Designing a nanobody against HypC

The starting design is a nanobody that sits against several strands and neighbouring loops of its target, the bacterial hydrogenase maturation factor HypC. Every structure and binding effect described here is computed, and none is measured.

Target sequence: MCLAIPGKIVEFEEKNGIRIGKVDFGGVTRQVFLDFVPEARVDDFVLVHVGFAISRLDEAEAERTYRALESMGVLDEEPGGGPGPEPDPTR

Starting nanobody: QLQLVESGGGLVQAGGSMRLSCAASGFTGNAVVGWHRQAPGKQRELVAKIAGNGPTVDDSVKGRFTISRDNTKNTVYLQMNSLKVEDTAVYYCAAAVIRGSKVEWYWGQGTQVTVSS

A model of the two together, with the target as the first chain:
């Protein structure tokens, strides 16, 4: 099961027509597809699920979401990354 | 290994329609899939992309081309209507895949679309 984790866009680029952001999840950064949130810019907060930003959040929304996840003890998973790699070489 | 195989190209009269298919095999994880084209003497350009469940097409083909995905078949389609001579190009399927902290790009070998007047 993958959770949606809030993070802050710290930079982005467009390559081959695809918007990719570097998103900070409280000190950990990951590459994230931004194509679902065309209005997102550097310094915006986004909710990230399985490597995709799915919505933009204001700072208060991001803080509330982060606190909720923290209180549930679920922030020890890889932020926004989804399930780990499968060992099966056919995938 | 992720592989992308295009099919459906060929010769078509101006005003006609054509559907391209991009079959992805070995694909796992999160991806954005798109169709690009390269006309003779021109740079490769994005035509349409689909990310998750939300398609986007380039403004130059808006209203004429539609991109869709069948996840049960791991196939992405480009429906091209009202074709113009200017649409003549090699069409490439491409995928951007996040693997860990890196974005990897995969390209098909291309399929020729020729629109005759």
């Amino acid at each position: 099961m993958c959770l949606a984790i809030p993070g802050k866009i710290v930079e982005f680029e467009e390559k081959n027509g695809i918007r990719i952001g570097k998103v900070d999840f409280g000190g950990v950064t990951r590459q994230v597809f931004l194509d679902f949130v065309p209005e997102a810019r550097v310094d915006d907060f986004v909710l990230v699920h399985v490597g995709f930003a799915i919505s933009r959040l204001d700072e208060a929304e991001a803080e509330r979401t982060y606190r909720a996840l923290e209180s549930m003890g679920v922030l020890d998973e890889e932020p926004g990354g989804g399930p780990g790699p499968e060992p099966d070489p056919t995938r | 290994q992720l592989q992308l195989v295009e099919s459906g190209g060929g010769l078509v009269q101006a005003g006609g329609s054509m559907r391209l298919s991009c079959a992805a095999s070995g694909f796992t994880g999160n991806a954005v899939v798109g169709w690009h084209r390269q006309a003779p003497g021109k740079q490769r350009e994005l035509v349409a992309k689909i990310a998750g469940n939300g398609p986007t097409v380039d403004d130059s083909v808006k209203g004429r081309f539609t991109i869709s995905r069948d996840n049960t078949k791991n196939t992405v389609y480009l429906q091209m209507n009202s074709l113009k001579v200017e649409d003549t190009a090699v069409y490439y399927c491409a995928a951007a895949v996040i693997r860990g902290s890196k974005v990897e790009w995969y390209w098909g070998q291309g399929t020729q679309v020729t629109v005759s007047s």

Numbering runs sequentially along each chain and follows no antibody scheme. In the binder's CDR1, N30 touches target V50 and hydrogen bonds to its backbone, while V32 rests against target F33 and F52. In CDR2, A51 meets target F36 and F52, and K49 reaches target G17, I18 and D35. CDR3 lays A96, I98, V103 and W105 across target K15, N16, I18, I20 and Q31 to F33. From the framework, L46 and W107 touch target G17 and N16, respectively.

1. If you try V32Y in the binder, what outcome for binding do you anticipate? The prediction is a decline. The CDR1 valine lies against the rings of target F33 and F52, whereas the tyrosine variant cannot be placed with confidence. Adding a ring beside other rings can be rewarding, but this spot probably lacks the room.

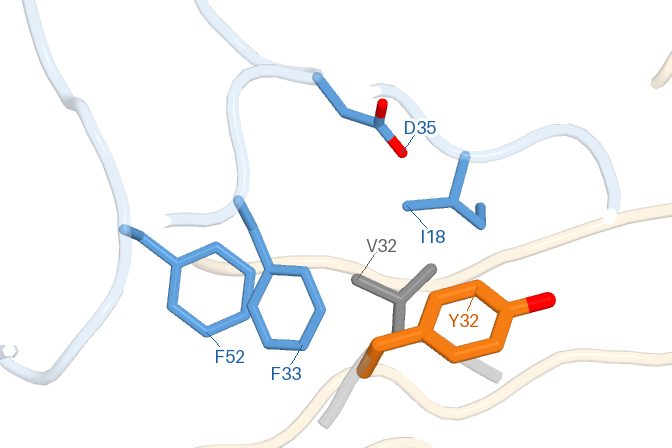
The V32Y replacement, with the old side chain gray, the new one orange, and target I18, F33, D35 and F52 blue. Dashes in these pictures mark polar contacts in a single prediction; the text counts only contacts that most of the models share.

2. Does the G52N variant hold on to the target more tightly? Seemingly not; its predicted grip stays similar. This CDR2 glycine only grazes target F36 and F52. With asparagine there is no reliable pose, so contacts cannot explain the result, and glycine stays.

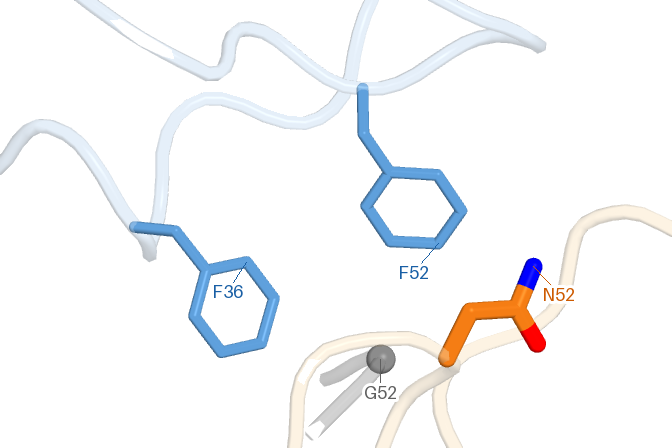
The G52N replacement beside target F36 and F52.

3. Would you say W105Q leaves the target bound more firmly than the current lead does? No, less firmly, by prediction. The CDR3 tryptophan spreads over target K15, N16 and I18, and the glutamine variant finds no dependable placement. A flexible polar side chain is likely a poor substitute for a broad ring against isoleucine and the carbon stem of lysine.

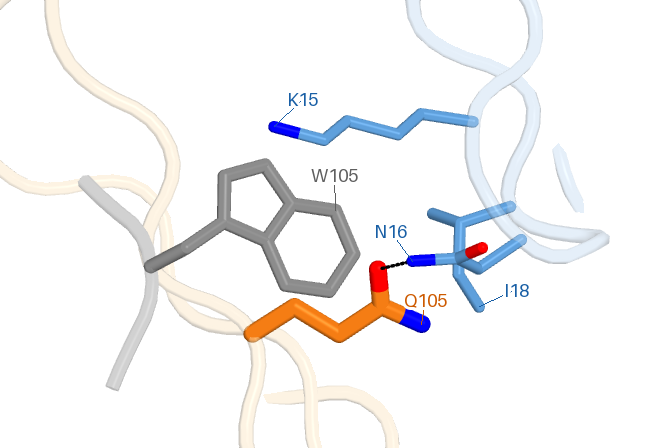
The W105Q replacement with target K15, N16 and I18.

4. What do you expect from W105F at the same position? A large predicted improvement, and this variant becomes the current lead. Phenylalanine keeps the contacts with target K15, N16 and I18 and adds I20. Elsewhere in CDR3, I98 trades target V32 for G51, V103 leaves target Q31, and S101 now leans on target R30 and forms a backbone-to-backbone hydrogen bond with Q31. The smaller ring may let the whole loop settle more comfortably.

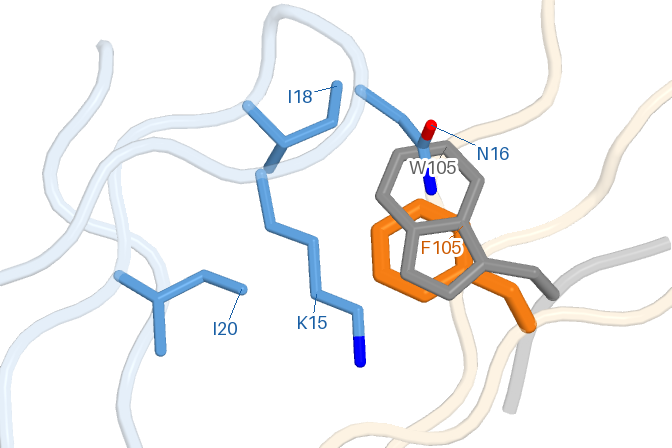
The W105F replacement with target K15, N16, I18 and I20.

5. Does adding S101G make the binder hold on more tightly? Seemingly yes; predicted binding improves, and the replacement is carried forward with W105F. Glycine gives up serine's contact with target R30 but retains the backbone hydrogen bond to Q31, and binder V103 regains its contact with that glutamine. Glycine can adopt backbone angles that other residues find costly, which may help CDR3 lie along the target strand.

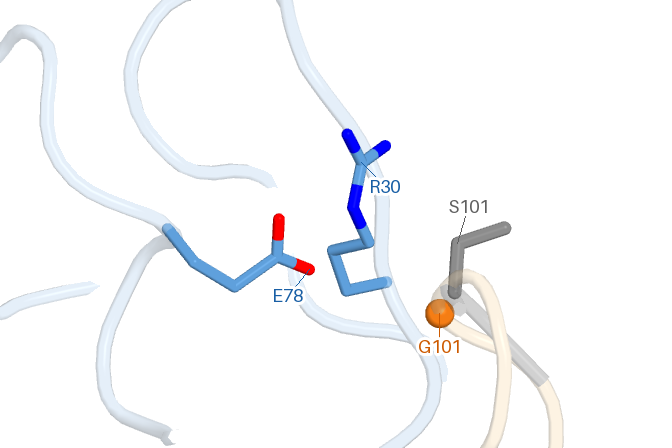
The S101G replacement near target R30 and E78, with the old binder laid onto the new pose.

6. I'm curious whether you think N53D leaves the target more firmly bound. No, about as firmly in the calculation, so the lead is unchanged. Neither asparagine nor aspartate makes a lasting target contact from this CDR2 position, and the new negative charge apparently has little to act on.

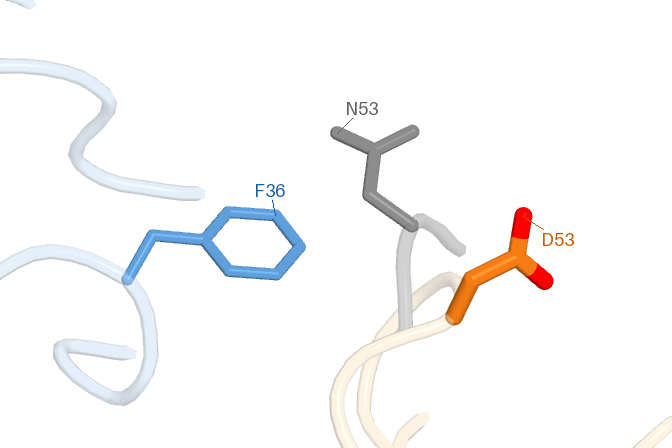
The N53D replacement with target F36.

7. Suppose you try K49N: what happens to binding? It is predicted to decline. The CDR2 lysine hydrogen bonds to the backbone of target G17 and forms a salt bridge with D35. Asparagine preserves the hydrogen bond, but the salt bridge goes and the binder shifts. This suggests that lysine's charge and reach supply something the hydrogen bond alone cannot.

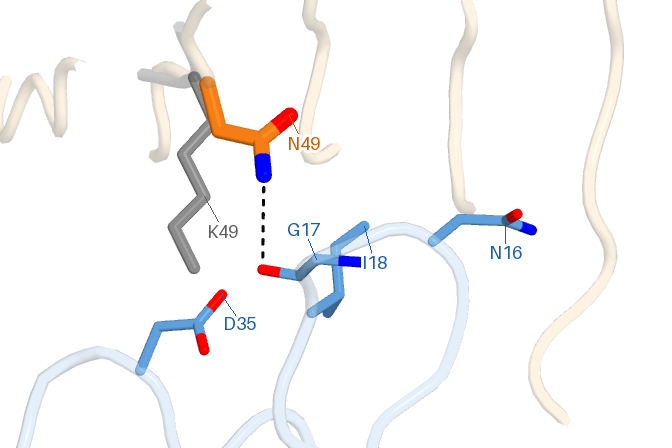
The K49N replacement among target N16, G17, I18 and D35.

8. Does the G101F variant take a tighter hold? Seemingly not; its modelled grip loosens. Phenylalanine keeps glycine's backbone bond to target Q31 and adds contacts with target V28 and R30. However, the pose moves and binder V103 no longer rests against target Q31. The added surface appears not to repay the disturbance to CDR3.

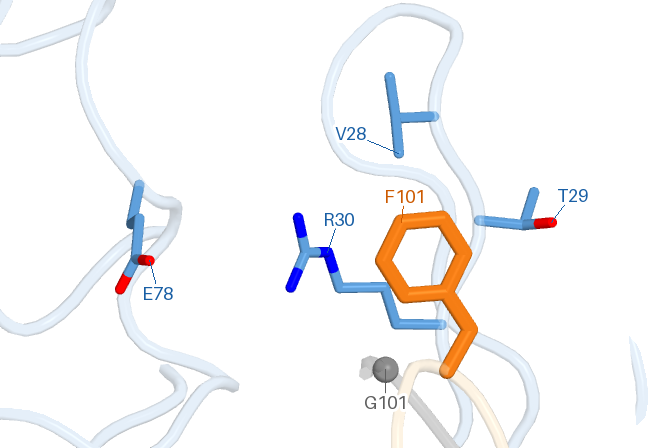
The G101F replacement with target V28, T29, R30 and E78.

9. And would G101D leave the target bound more firmly than the current lead does? No, far less firmly, according to the prediction. You might imagine aspartate pairing with target R30, but no such salt bridge appears. It merely brushes target Q31, and the backbone hydrogen bonds to that residue from binder positions 101 and 103 both disappear. Losing this pairing plausibly explains why aspartate fares so badly, and glycine stays.

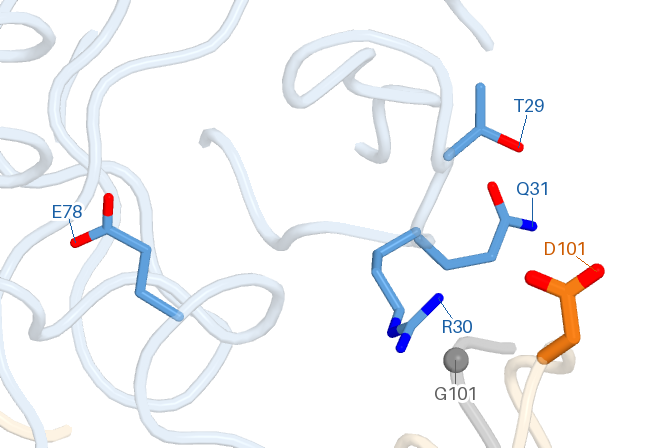
The G101D replacement with target T29, R30, Q31 and E78.

10. What outcome do you anticipate for F105Q? A steep decline in predicted binding. Phenylalanine covers target K15, N16, I18 and I20, while glutamine, in a shifted pose, touches only N16 and hydrogen bonds to it. The new bond seems poor compensation for uncovering the isoleucines, perhaps because both amides can already bond to water.

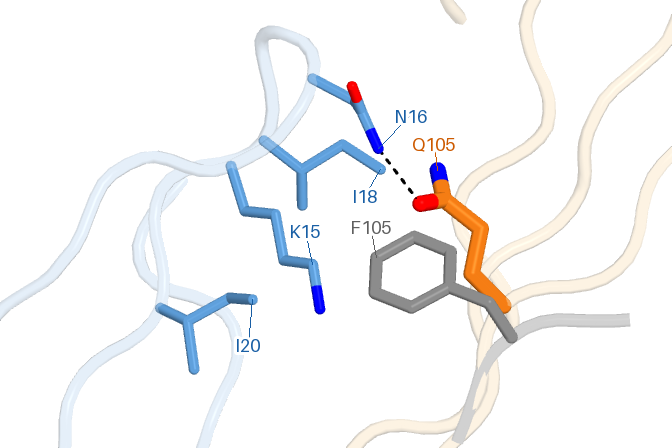
The F105Q replacement with target K15, N16, I18 and I20.

11. Does the T28R variant cling more tightly? Seemingly not; its computed grip is much the same, and the replacement is not kept. Threonine at this CDR1 position has no steady partner on the target, and arginine finds none either, despite its length and positive charge.

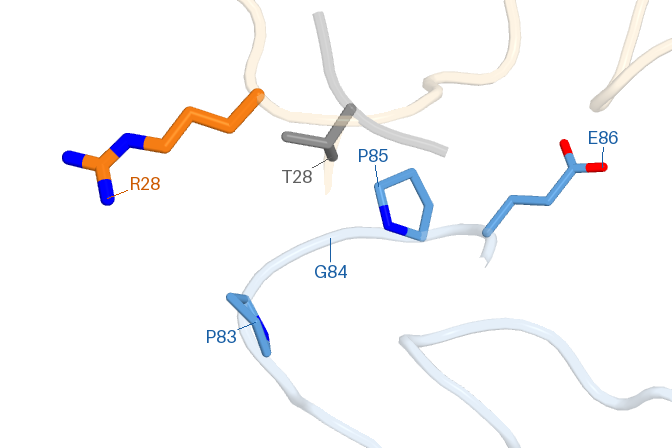
The T28R replacement with target P83, G84, P85 and E86.

12. What is your view on whether F105S leaves the target more firmly bound? The prediction says no, much less firmly. Where the ring spans target K15, N16, I18 and I20, serine scarcely reaches N16. Small and polar, it presumably leaves the nonpolar part of this patch exposed.

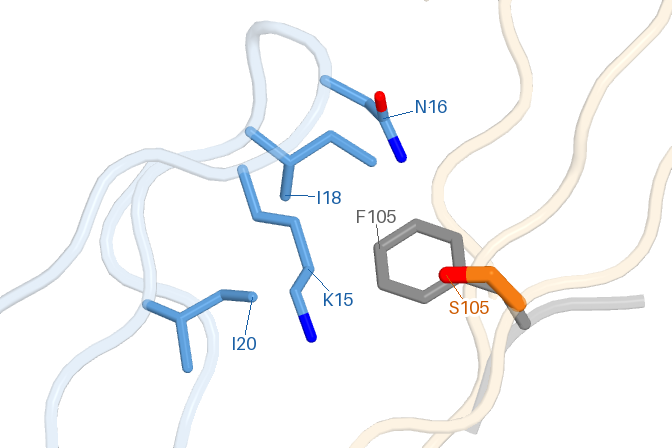
The F105S replacement with target K15, N16, I18 and I20.

13. If you put N53L into the binder, what do you expect? Essentially no change in predicted binding, so asparagine stays. Leucine reaches target F36, where asparagine has no lasting contact, but the pose also shifts. The movement may offset the new hydrophobic contact, though the contacts alone do not settle this.

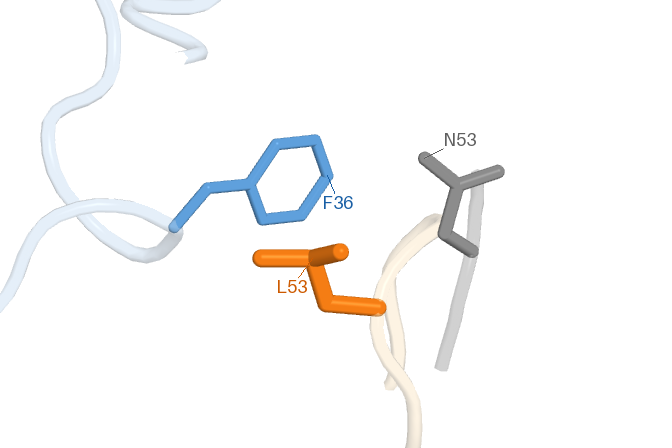
The N53L replacement with target F36.

14. Does G54L, one position along, tighten the hold on the target? Seemingly yes; the predicted grip strengthens, and the replacement joins W105F and S101G in the current lead. Glycine makes no steady contact, whereas leucine lies against target F36, and binder A51 moves from that ring to target D35. Compared with the previous round, position 54 appears to offer leucine a better approach to the same aromatic residue.

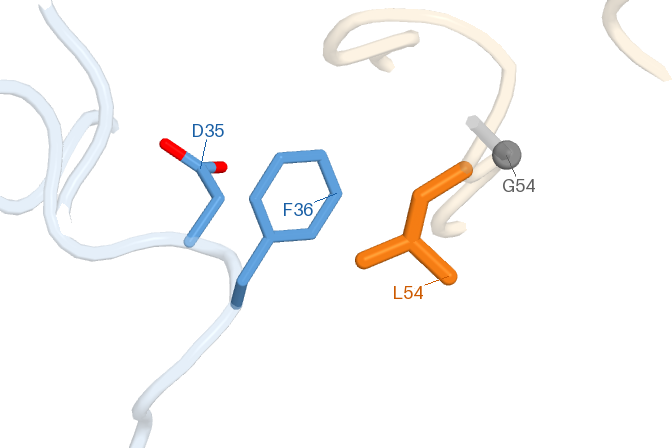
The G54L replacement beside target D35 and F36.

15. Do you think F105L leaves the target bound more firmly than this lead does? No, far less firmly in the model. In the current lead, phenylalanine contacts target K15, N16 and I18. Leucine retains only N16, and the binder's framework H36 loses touch with that same residue. Being hydrophobic seems insufficient here, and the flat shape and reach of the ring probably matter too.

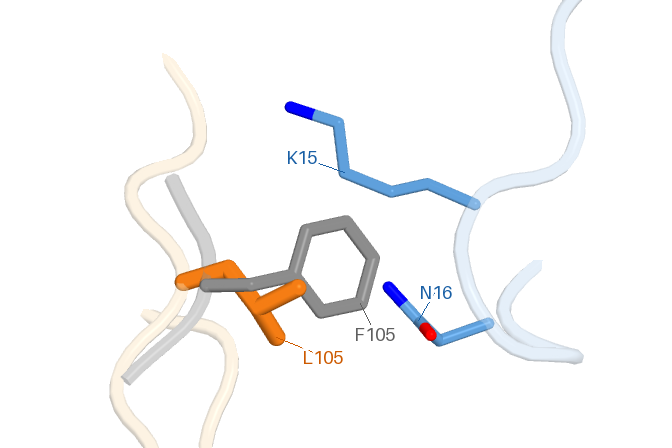
The F105L replacement with target K15 and N16, the old binder laid onto the new pose.

16. What would you anticipate from A96V? A large predicted decline. Alanine, near the start of CDR3, sets its methyl group against target F33, and with valine no trustworthy pose emerges. Valine adds only two carbons, but it branches next to the backbone and may crowd a spot that alanine already fills.

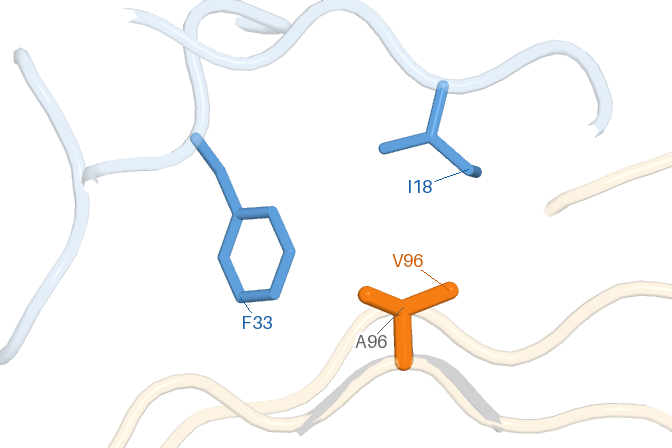
The A96V replacement with target I18 and F33, the variant laid onto the earlier design's pose.

The best design overall comes from round 14 and carries G54L/S101G/W105F. It is predicted to bind far better than the starting design, with moderate confidence in the modelled interface.

Final nanobody: QLQLVESGGGLVQAGGSMRLSCAASGFTGNAVVGWHRQAPGKQRELVAKIAGNLPTVDDSVKGRFTISRDNTKNTVYLQMNSLKVEDTAVYYCAAAVIRGGKVEFYWGQGTQVTVSS

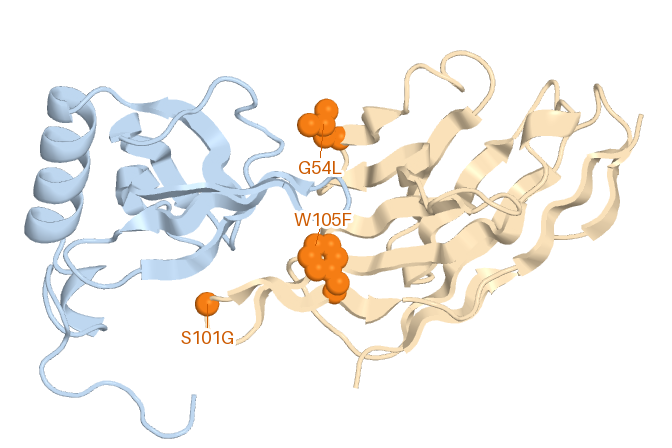
The whole final complex, with the target pale blue, the binder pale orange, and the side chains changed by G54L/S101G/W105F as orange spheres.

So what does HypC want from a binder? In CDR3, the predictions favor phenylalanine at 105 over target K15, N16 and I18, and glycine at 101, which joins binder V103 in backbone hydrogen bonding to target Q31. They favor compact nonpolar side chains against the target's central rings, with binder A96 on F33 and binder V32 on F33 and F52. Binder I98 and V103 also touch target F33, though no replacement tests them. In CDR2, the preferred residues are lysine at 49, paired with target D35, and leucine at 54, against target F36.

The predictions argue against added bulk at binder positions 32 and 96, removing the charge at 49, and placing a side chain at 101, especially aspartate. At 105, tryptophan, leucine, glutamine and serine all fall well short of phenylalanine. The replacements tried at binder positions 28, 52 and 53 make little predicted difference.